Designing a minibinder for a MarR family regulator

The target was a MarR family transcriptional regulator from Gudongella, possibly a single domain of it: MDKDLMESLVRSPKLDVFSMPAEEVDKLFTQINEKMLKIYKFVLTYNDYMNTGHEYSDGVTMSMMEAHILTDICDNPNITVTMLADSWERSKSATSQTVRKLLSKGLIERKESEKSGKVFYLSHTEKGKRISDDHKRYDVLDTIKTLKVLNREMTVEEILTMFDSLDTYRTLLKQRSGK

The starting design was a helical minibinder of 72 residues: MTVQDLFAILMLSLAGIEISDETYNELKRLLRELRRQLAAAEAAGDRDKTADSKFRTEYTEIVIEDIEEKRA

The predicted pose of the binder on its target:
């Protein structure tokens, strides 16, 4: 989508698509779809990346998502599945599945709430803490390598603006979906 | 030199700000010391010191690499 088209779309208080010739609608759709397809492909690629398995110490393999959730548990003693689900904006079911994997690997443990058996608090094991520390080191190095590669094509200011823009767009989509 | 100092230097280099010869030479000295610390930690079988020394070594290598690429 070129700059002139973008400015026209933003400045028009009403765009009457139903009055446009079909050929003009197709051209507009193609230009809009090109930009939207970039977002769709990025989301799929990033999700696959977050679900890619990585080897940590002690022969432990887990995804980036599992490692981040483990780290949140290590950094926030007595966190619950509900709190994790809210923080990551994931379903309780999907979050519970991740927590079960971490439990089965001996990386975390759970305790019943003093108030009732309805709420379970999560905490790390010694093994879990070691793996979380390994993940933090990996993530910092992975991040600075990524920034270096992005900087070959983008200024630091453009990279920072990208992160802010993604957060703005996420907020808009949440509002539209009622979440 | 801390990890936060290394990050600050990297961000300046990425932003296109010239890193002084003094800072560059200090980074090179730091890298030599970190490599010695890593070798010592590995020889002692100290898991925690080895992990920390490896991390700091690789971080410093990345920062130096960026500075050298910008100078080329």
């Amino acid at each position: 989508m070129d700059k002139d088209l973008m400015e026209s779309l933003v400045r028009s208080p009403k765009l009457d698509v139903f009055s446009m010739p079909a050929e003009e609608v197709d051209k507009l759709f193609t230009q809009i779809n090109e930009k939207m397809l970039k977002i769709y492909k990025f989301v799929l690629t990033y999700n696959d990346y977050m679900n890619t398995g990585h080897e940590y110490s002690d022969g432990v393999t887990m995804s980036m998502m599992e490692a981040h959730i483990l780290t949140d548990i290590c950094d926030n003693p007595n966190i619950t599945v509900t709190m994790l689900a809210d923080s990551w904006e994931r379903s309780k079911s999907a979050t519970s599945q991740t927590v079960r994997k971490l439990l089965s690997k001996g990386l975390i443990e759970r305790k019943e709430s003093e108030k009732s058996g309805k709420v379970f608090y999560l905490s790390h094991t010694e093994k879990g803490k070691r793996i979380s520390d390994d993940h933090k080191r990996y993530d910092v190095l992975d991040t600075i390598k990524t920034l270096k590669v992005l900087n070959r094509e983008m200024t630091v200011e453009e990279i920072l603006t990208m992160f802010d823009s993604l957060d703005t767009y996420r907020t808009l989509l949440k509002q539209r979906s009622g979440k | 030199m801390t990890v936060q100092d290394l990050f600050a230097i990297l961000m300046l280099s990425l932003a296109g700000i010239e890193i002084s010869d003094e800072t560059y030479n200090e980074l090179k000295r730091l890298l030599r010391e970190l490599r010695r610390q890593l070798a010592a930690a590995e020889a002692a079988g100290d898991r925690d010191k080895t992990a920390d020394s490896k991390f700091r070594t690789e971080y410093t290598e990345i920062v130096i690499e960026d500075i050298e690429e910008k100078r080329a």

The site lay mainly on a helical stretch of the target, where nonpolar Val140, Leu141, Ile144 and Leu147 sat among positively charged Arg137, Lys145, Lys148 and Arg152. The binder's third helix laid Phe55, Tyr59 and Ile62 against this surface, while its Glu58, Glu65 and Glu69 paired with the lysines and its Arg47 reached target Asp58 in a loop. From the binder's first helix, Leu10 met target Ile144 and Leu14 met target Asn151.

All structures and binding effects described here came from computation, not experiment. Each variant was built on the current lead, initially the starting design, and compared with it. Every swap was in the binder.

Variant 1. Leu14 to His, Phe55 to Glu and Glu58 to Gln gave a much poorer predicted binder. No reliable bound structure emerged. Phe55 had covered target Arg137, Val140 and Leu141, so a charged replacement plausibly suited the nonpolar part badly. Gln also lacked the charge with which Glu58 had paired with target Lys145.

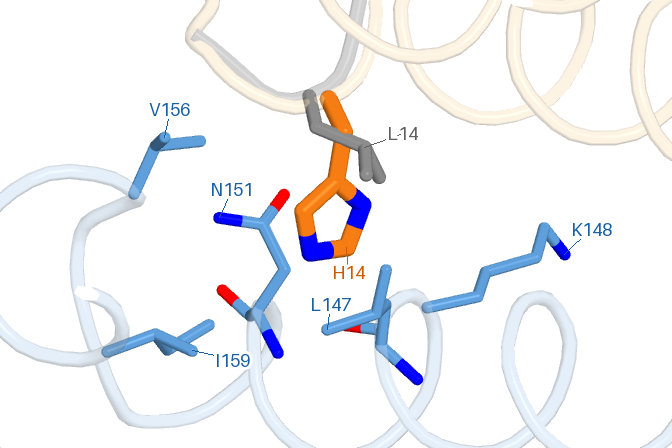
Leu14 to His, overlaid on the earlier pose near target Leu147 and Asn151, with the old side chain gray, the new one orange and target residues blue. Throughout, dashed lines are the polar contacts of just the one model drawn; only those that persist from model to model count as bonds in the text.

Variant 2. With Leu14 to His, Asp52 to Trp and Asp66 to Glu, predicted affinity was far lower. The binder could not be placed with confidence. Leu14 had rested on target Asn151, Asp52 had grazed Arg137 and Asp66 had leaned on Lys148. Polar His14 was shared with the previous variant, which made it a suspect without establishing its role.

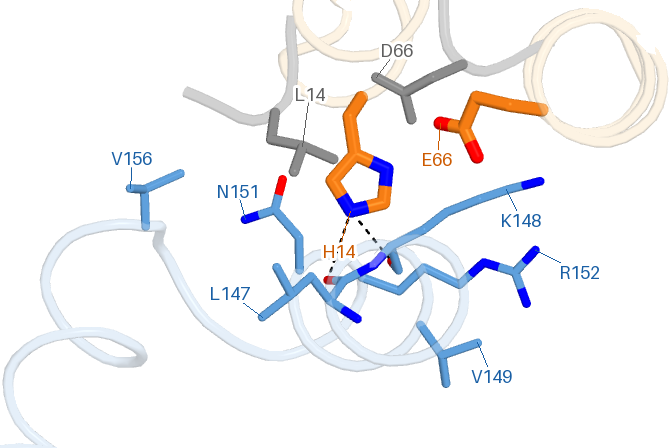
Leu14 to His and Asp66 to Glu, with target Leu147, Lys148, Asn151 and Arg152.

Variant 3. Glu65 to Arg, Asp66 to Met and Lys70 to Arg were together predicted to be very harmful. The binding pose became uncertain. Glu65 had formed a salt bridge, a pairing of opposite charges, with target Lys148. Reversing that charge while removing the neighbouring acid may have made this end of the helix repel the target.

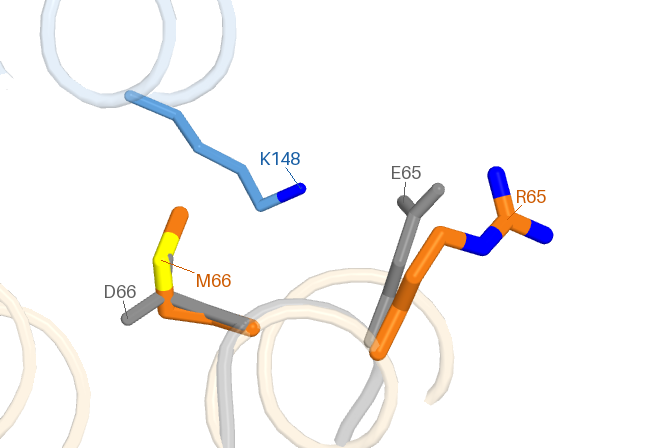
Asp66 to Met and Glu65 to Arg, overlaid on the earlier pose beside target Lys148.

Variant 4. Leu14 to Ile and Glu65 to Asp lowered predicted affinity sharply, leaving the starting design as the lead. Both swaps preserved chemical class, yet no dependable pose remained. Ile branches closer to the backbone and might fit differently against target Asn151, while the shorter Asp might not reach Lys148.

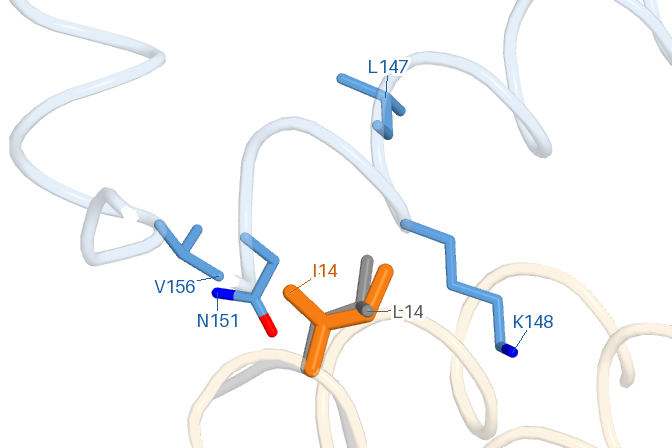
Leu14 to Ile, overlaid on the earlier pose near target Leu147 and Asn151.

Variant 5. Gln4 to Gly, Leu10 to Phe and Asp48 to Glu produced a better predicted binder, which became the current lead. Leu10 had touched target Ile144, and the larger Phe also reached Leu147. Asp48 had lacked a steady partner, whereas the longer Glu formed a salt bridge with target Arg137. Elsewhere, binder Glu69 gained a salt bridge to Arg152 and Lys70 a hydrogen bond to Asn151. Position 4 stayed clear of the target, so the other swaps seemed likelier contributors, though neither was tested alone.

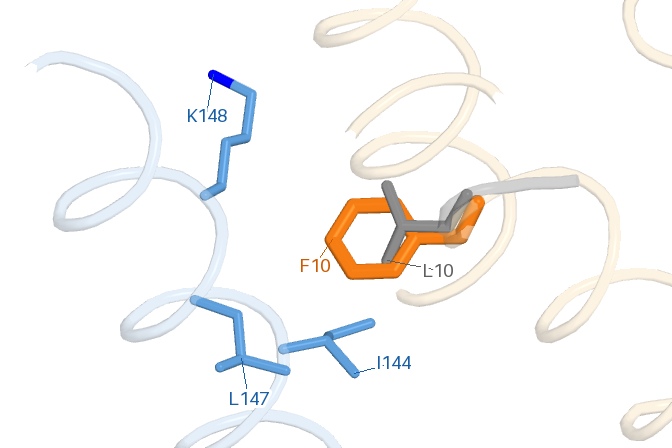
Leu10 to Phe, with target Ile144, Leu147 and Lys148.

Variant 6. After Tyr59 to Phe and Asp66 to Ser, predicted affinity was higher, and both swaps were carried forward. Phe59 kept the tyrosine's contacts with target Val140, Leu141 and Ile144, and shedding a hydroxyl may have suited these nonpolar neighbours. Ser66 touched target Lys148 more lightly than Asp had, while binder Phe7 came to rest on Ile144.

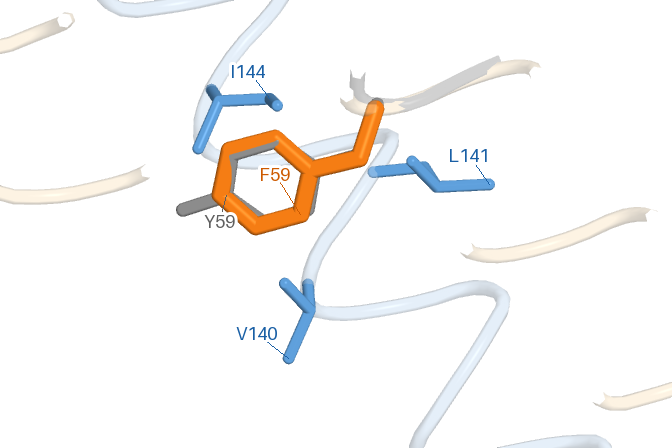
Tyr59 to Phe, with target Val140, Leu141 and Ile144.

Variant 7. The pair Ala8 to Ser and Phe55 to Tyr was predicted to be strongly harmful. Ala8 had made no lasting target contact, while Phe55 had lain on Arg137, Val140 and Leu141. Each swap added just a hydroxyl, and without a trustworthy pose the contacts offered no explanation.

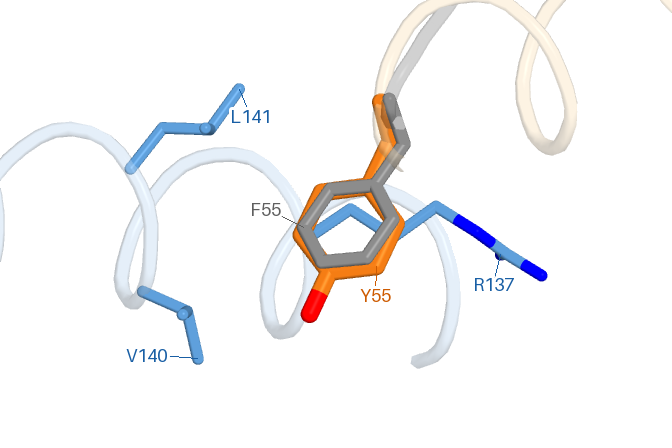
Phe55 to Tyr, with target Arg137, Val140 and Leu141.

Variant 8. Phe10 to His and Ile62 to Glu made a far poorer predicted binder. No convincing complex was obtained. Both original residues had pressed on target Ile144, with Phe10 also covering Leu147 and Lys148, and Ile62 meeting Lys145. Putting polar groups at both positions probably spoiled the hydrophobic centre of the interface.

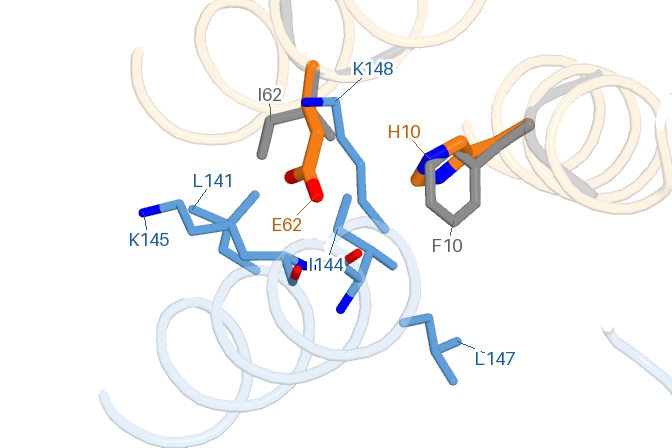
Ile62 to Glu and Phe10 to His, overlaid on the earlier pose around target Ile144, Lys145 and Leu147.

Variant 9. Ala39 to Val, Ser53 to Thr and Phe55 to Tyr brought much lower predicted affinity. Tyr55 retained the contacts with target Arg137, Val140 and Leu141, and the other positions had no steady target partner before or after. The contacts did not account for the loss.

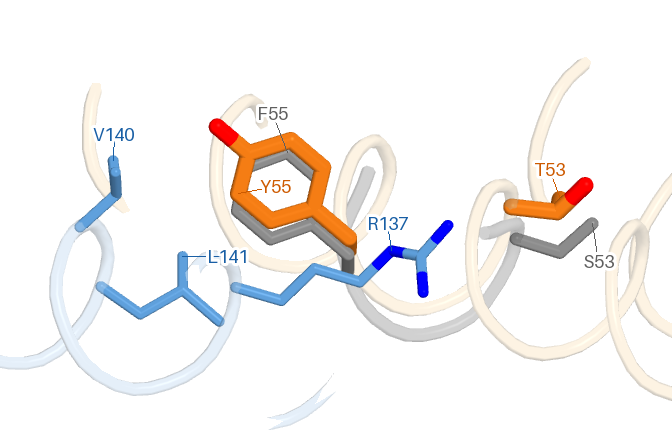
Phe55 to Tyr and Ser53 to Thr, with target Arg137, Val140 and Leu141.

Variant 10. Arg35 to Lys and Ala39 to Val were predicted to be harmless, with no gain to displace the lead. Both lay on the second helix, away from the target. Val39, also present in variant 9, was therefore tolerated in this setting.

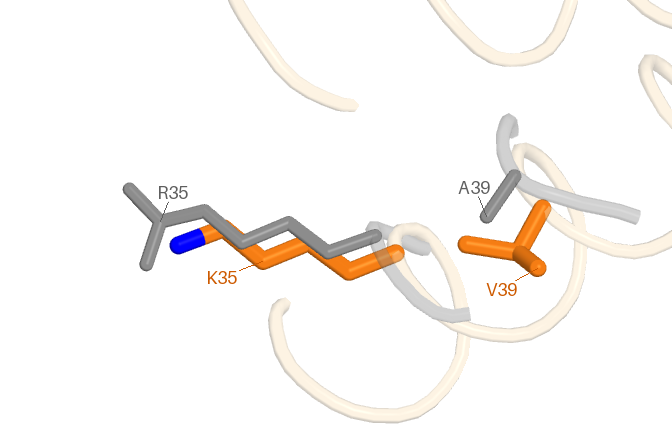
Arg35 to Lys and Ala39 to Val, with no target residue near enough to draw.

Variant 11. Thr23 to Ile, Gln37 to Glu and Ser53 to Thr left predicted affinity about the same, and the lead stood. None of these positions engaged the target steadily in either form. Thr53, too, could evidently be accommodated.

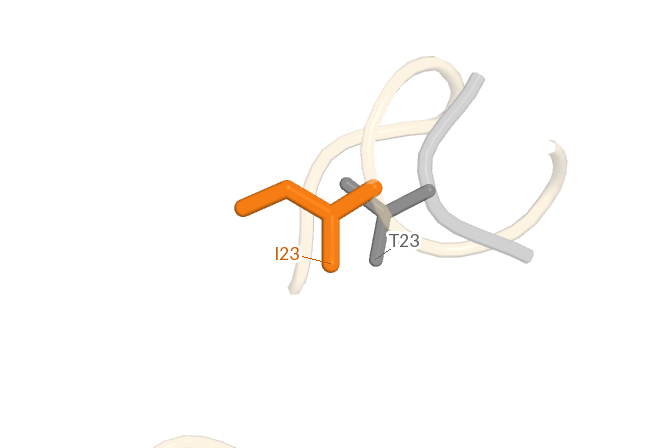
Thr23 to Ile, with no target residue close enough to show.

Variant 12. With Ser66 to Gly and Glu69 to Lys, the design was a much poorer predicted binder. Its placement on the target was unresolved. Glu69 had bridged target Lys148 and Arg152, so Lys would set a positive charge against positive partners. Gly, replacing a residue that only brushed Lys148, may also have loosened the helix.

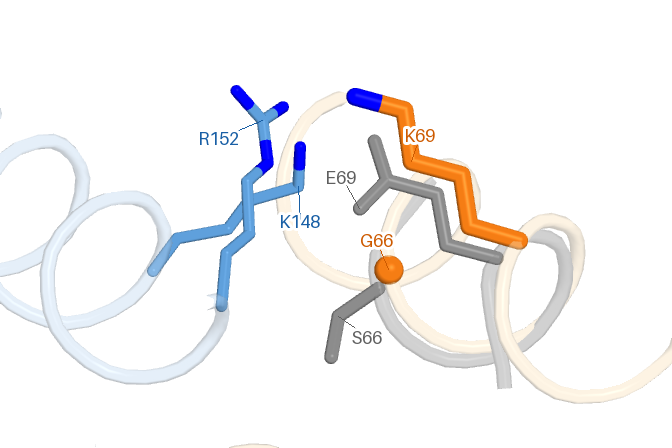
Glu69 to Lys and Ser66 to Gly, overlaid on the earlier pose beside target Lys148 and Arg152.

Variant 13. Leu12 to Asn and Phe55 to Tyr were jointly predicted to be helpful, and this became the current lead. Position 12 had no steady target contact either way, and Tyr55 lay on Arg137, Val140 and Leu141 as Phe had, so the contacts left the gain unexplained. Tyr55 had also appeared in the heavy predicted losses of variants 7 and 9, suggesting that its effect depended on the accompanying swaps.

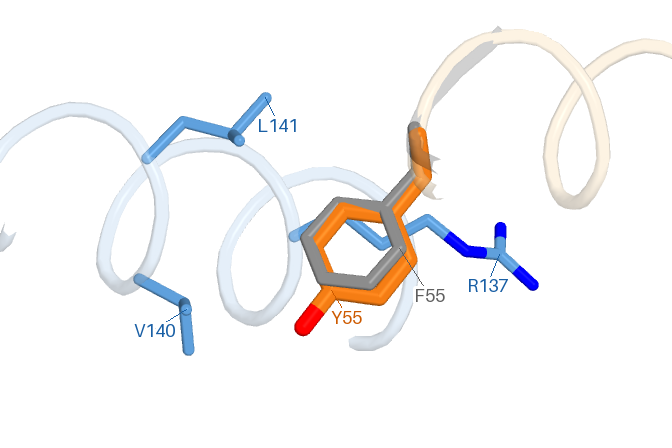
Phe55 to Tyr, beside target Arg137, Val140 and Leu141.

Variant 14. Leu14 to Asn, Tyr55 to His and Glu65 to Arg sent predicted affinity far lower. No credible pose survived. Leu14 had lain against target Leu147 and Asn151, with a backbone hydrogen bond to the latter. The swaps made this contact and that of Tyr55 more polar and reversed the charge facing target Lys148, any of which could have mattered.

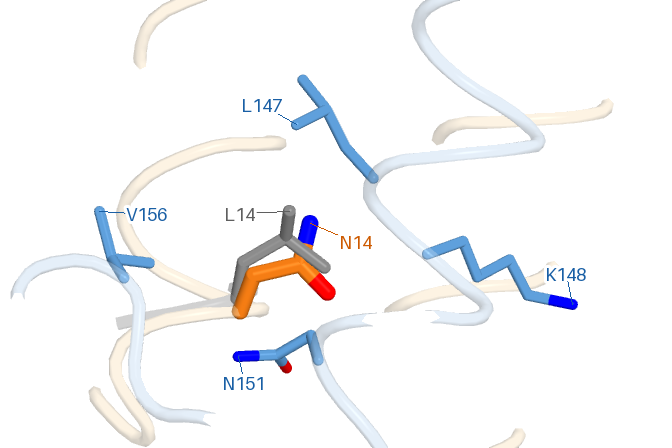
Leu14 to Asn, overlaid on the earlier pose near target Leu147 and Asn151.

Variant 15. Ala51 to Val and Tyr55 to Trp were predicted to be very harmful. Val51 sat more firmly on target Arg137, and Trp55 kept the tyrosine's partners while adding a hydrogen bond to the Arg137 backbone. However, binder Arg47 lost its salt bridge to target Asp58, and Phe59 lost Val140. The added bulk may have shifted the helix, trading existing contacts for new ones.

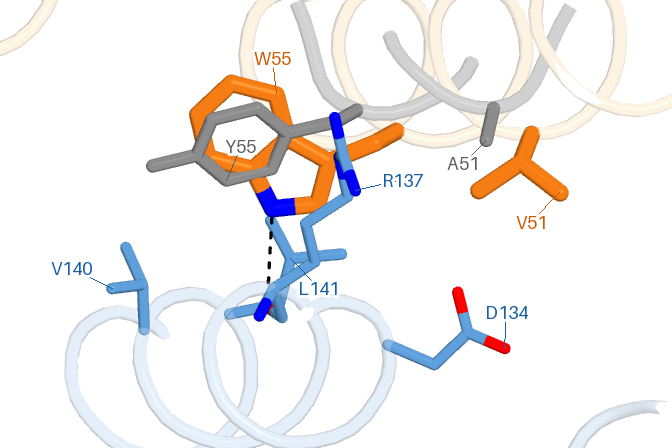
Tyr55 to Trp and Ala51 to Val, with target Asp134, Arg137, Val140 and Leu141.

Variant 16. Arg47 to Tyr and Glu58 to Ile yielded a far poorer predicted binder. The complex could not be modelled reliably. The swaps removed the charges that had paired with target Asp58 and Lys145. That loss presumably outweighed any relief from moving the positive charge of Arg47 away from target Arg130.

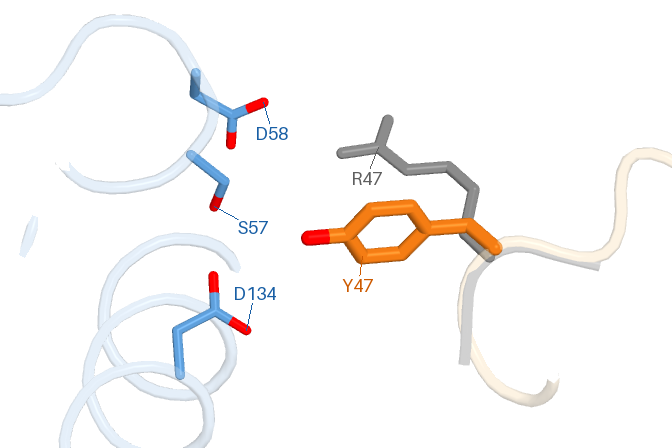
Arg47 to Tyr, overlaid on the earlier pose near target Ser57, Asp58 and Asp134.

Variant 17. For Ala51 to Ser, Tyr55 to Phe and Phe59 to Leu, predicted affinity was much lower. Ser51 only skimmed target Asp134 and Arg137, and Phe55 kept the tyrosine's contacts. Leu59, however, lost Val140 and just grazed Leu141 and Ile144. The smaller side chain probably left this patch poorly covered, although the swap was not isolated.

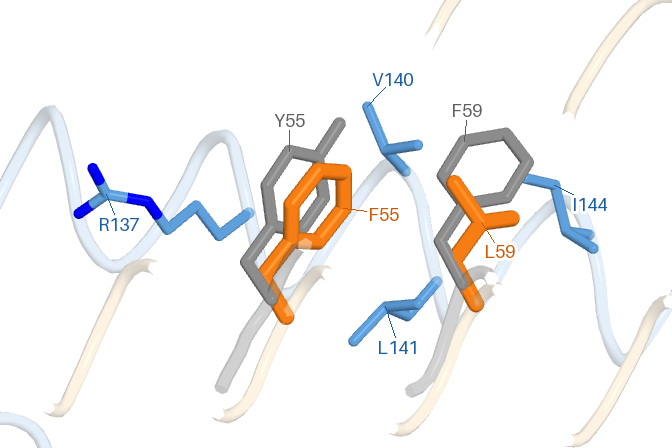
Tyr55 to Phe and Phe59 to Leu, with target Arg137, Val140, Leu141 and Ile144.

The best design overall was variant 13, a far better predicted binder than the starting design, with a confidently modelled interface. It carried Gly4, Phe10, Asn12, Glu48, Tyr55, Phe59 and Ser66.

Its sequence was: MTVGDLFAIFMNSLAGIEISDETYNELKRLLRELRRQLAAAEAAGDREKTADSKYRTEFTEIVIESIEEKRA

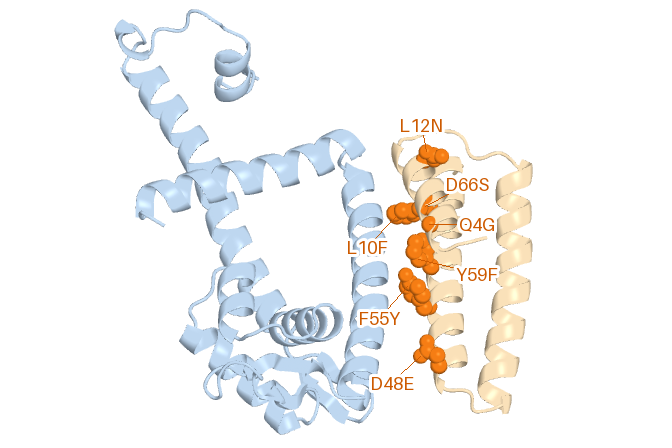
The whole final complex, with the target pale blue, the binder pale orange and side chains that differ from the start as orange spheres.

Although most swaps were judged only in groups, the predictions favored a hydrophobic centre on target Val140, Leu141, Ile144 and Leu147. The binder supplied it with Phe at 7, 10 and 59, Leu at 14, Ile at 62, and Tyr or Phe at 55, depending on context. Around that centre they favored complementary charges: Glu48 for target Arg137, Glu58 for Lys145, Glu65 for Lys148, Glu69 for Lys148 and Arg152, and Arg47 for Asp58. Binder Lys70 added a hydrogen bond to Asn151.

The predictions disfavored variants that replaced Leu14, put polar residues at 10 and 62, enlarged 51 and 55 together, or shrank 59 to Leu. They also weighed against stripping the charges from 47 and 58, and against placing positive residues at 65 or 69, opposite the target's own positive charges.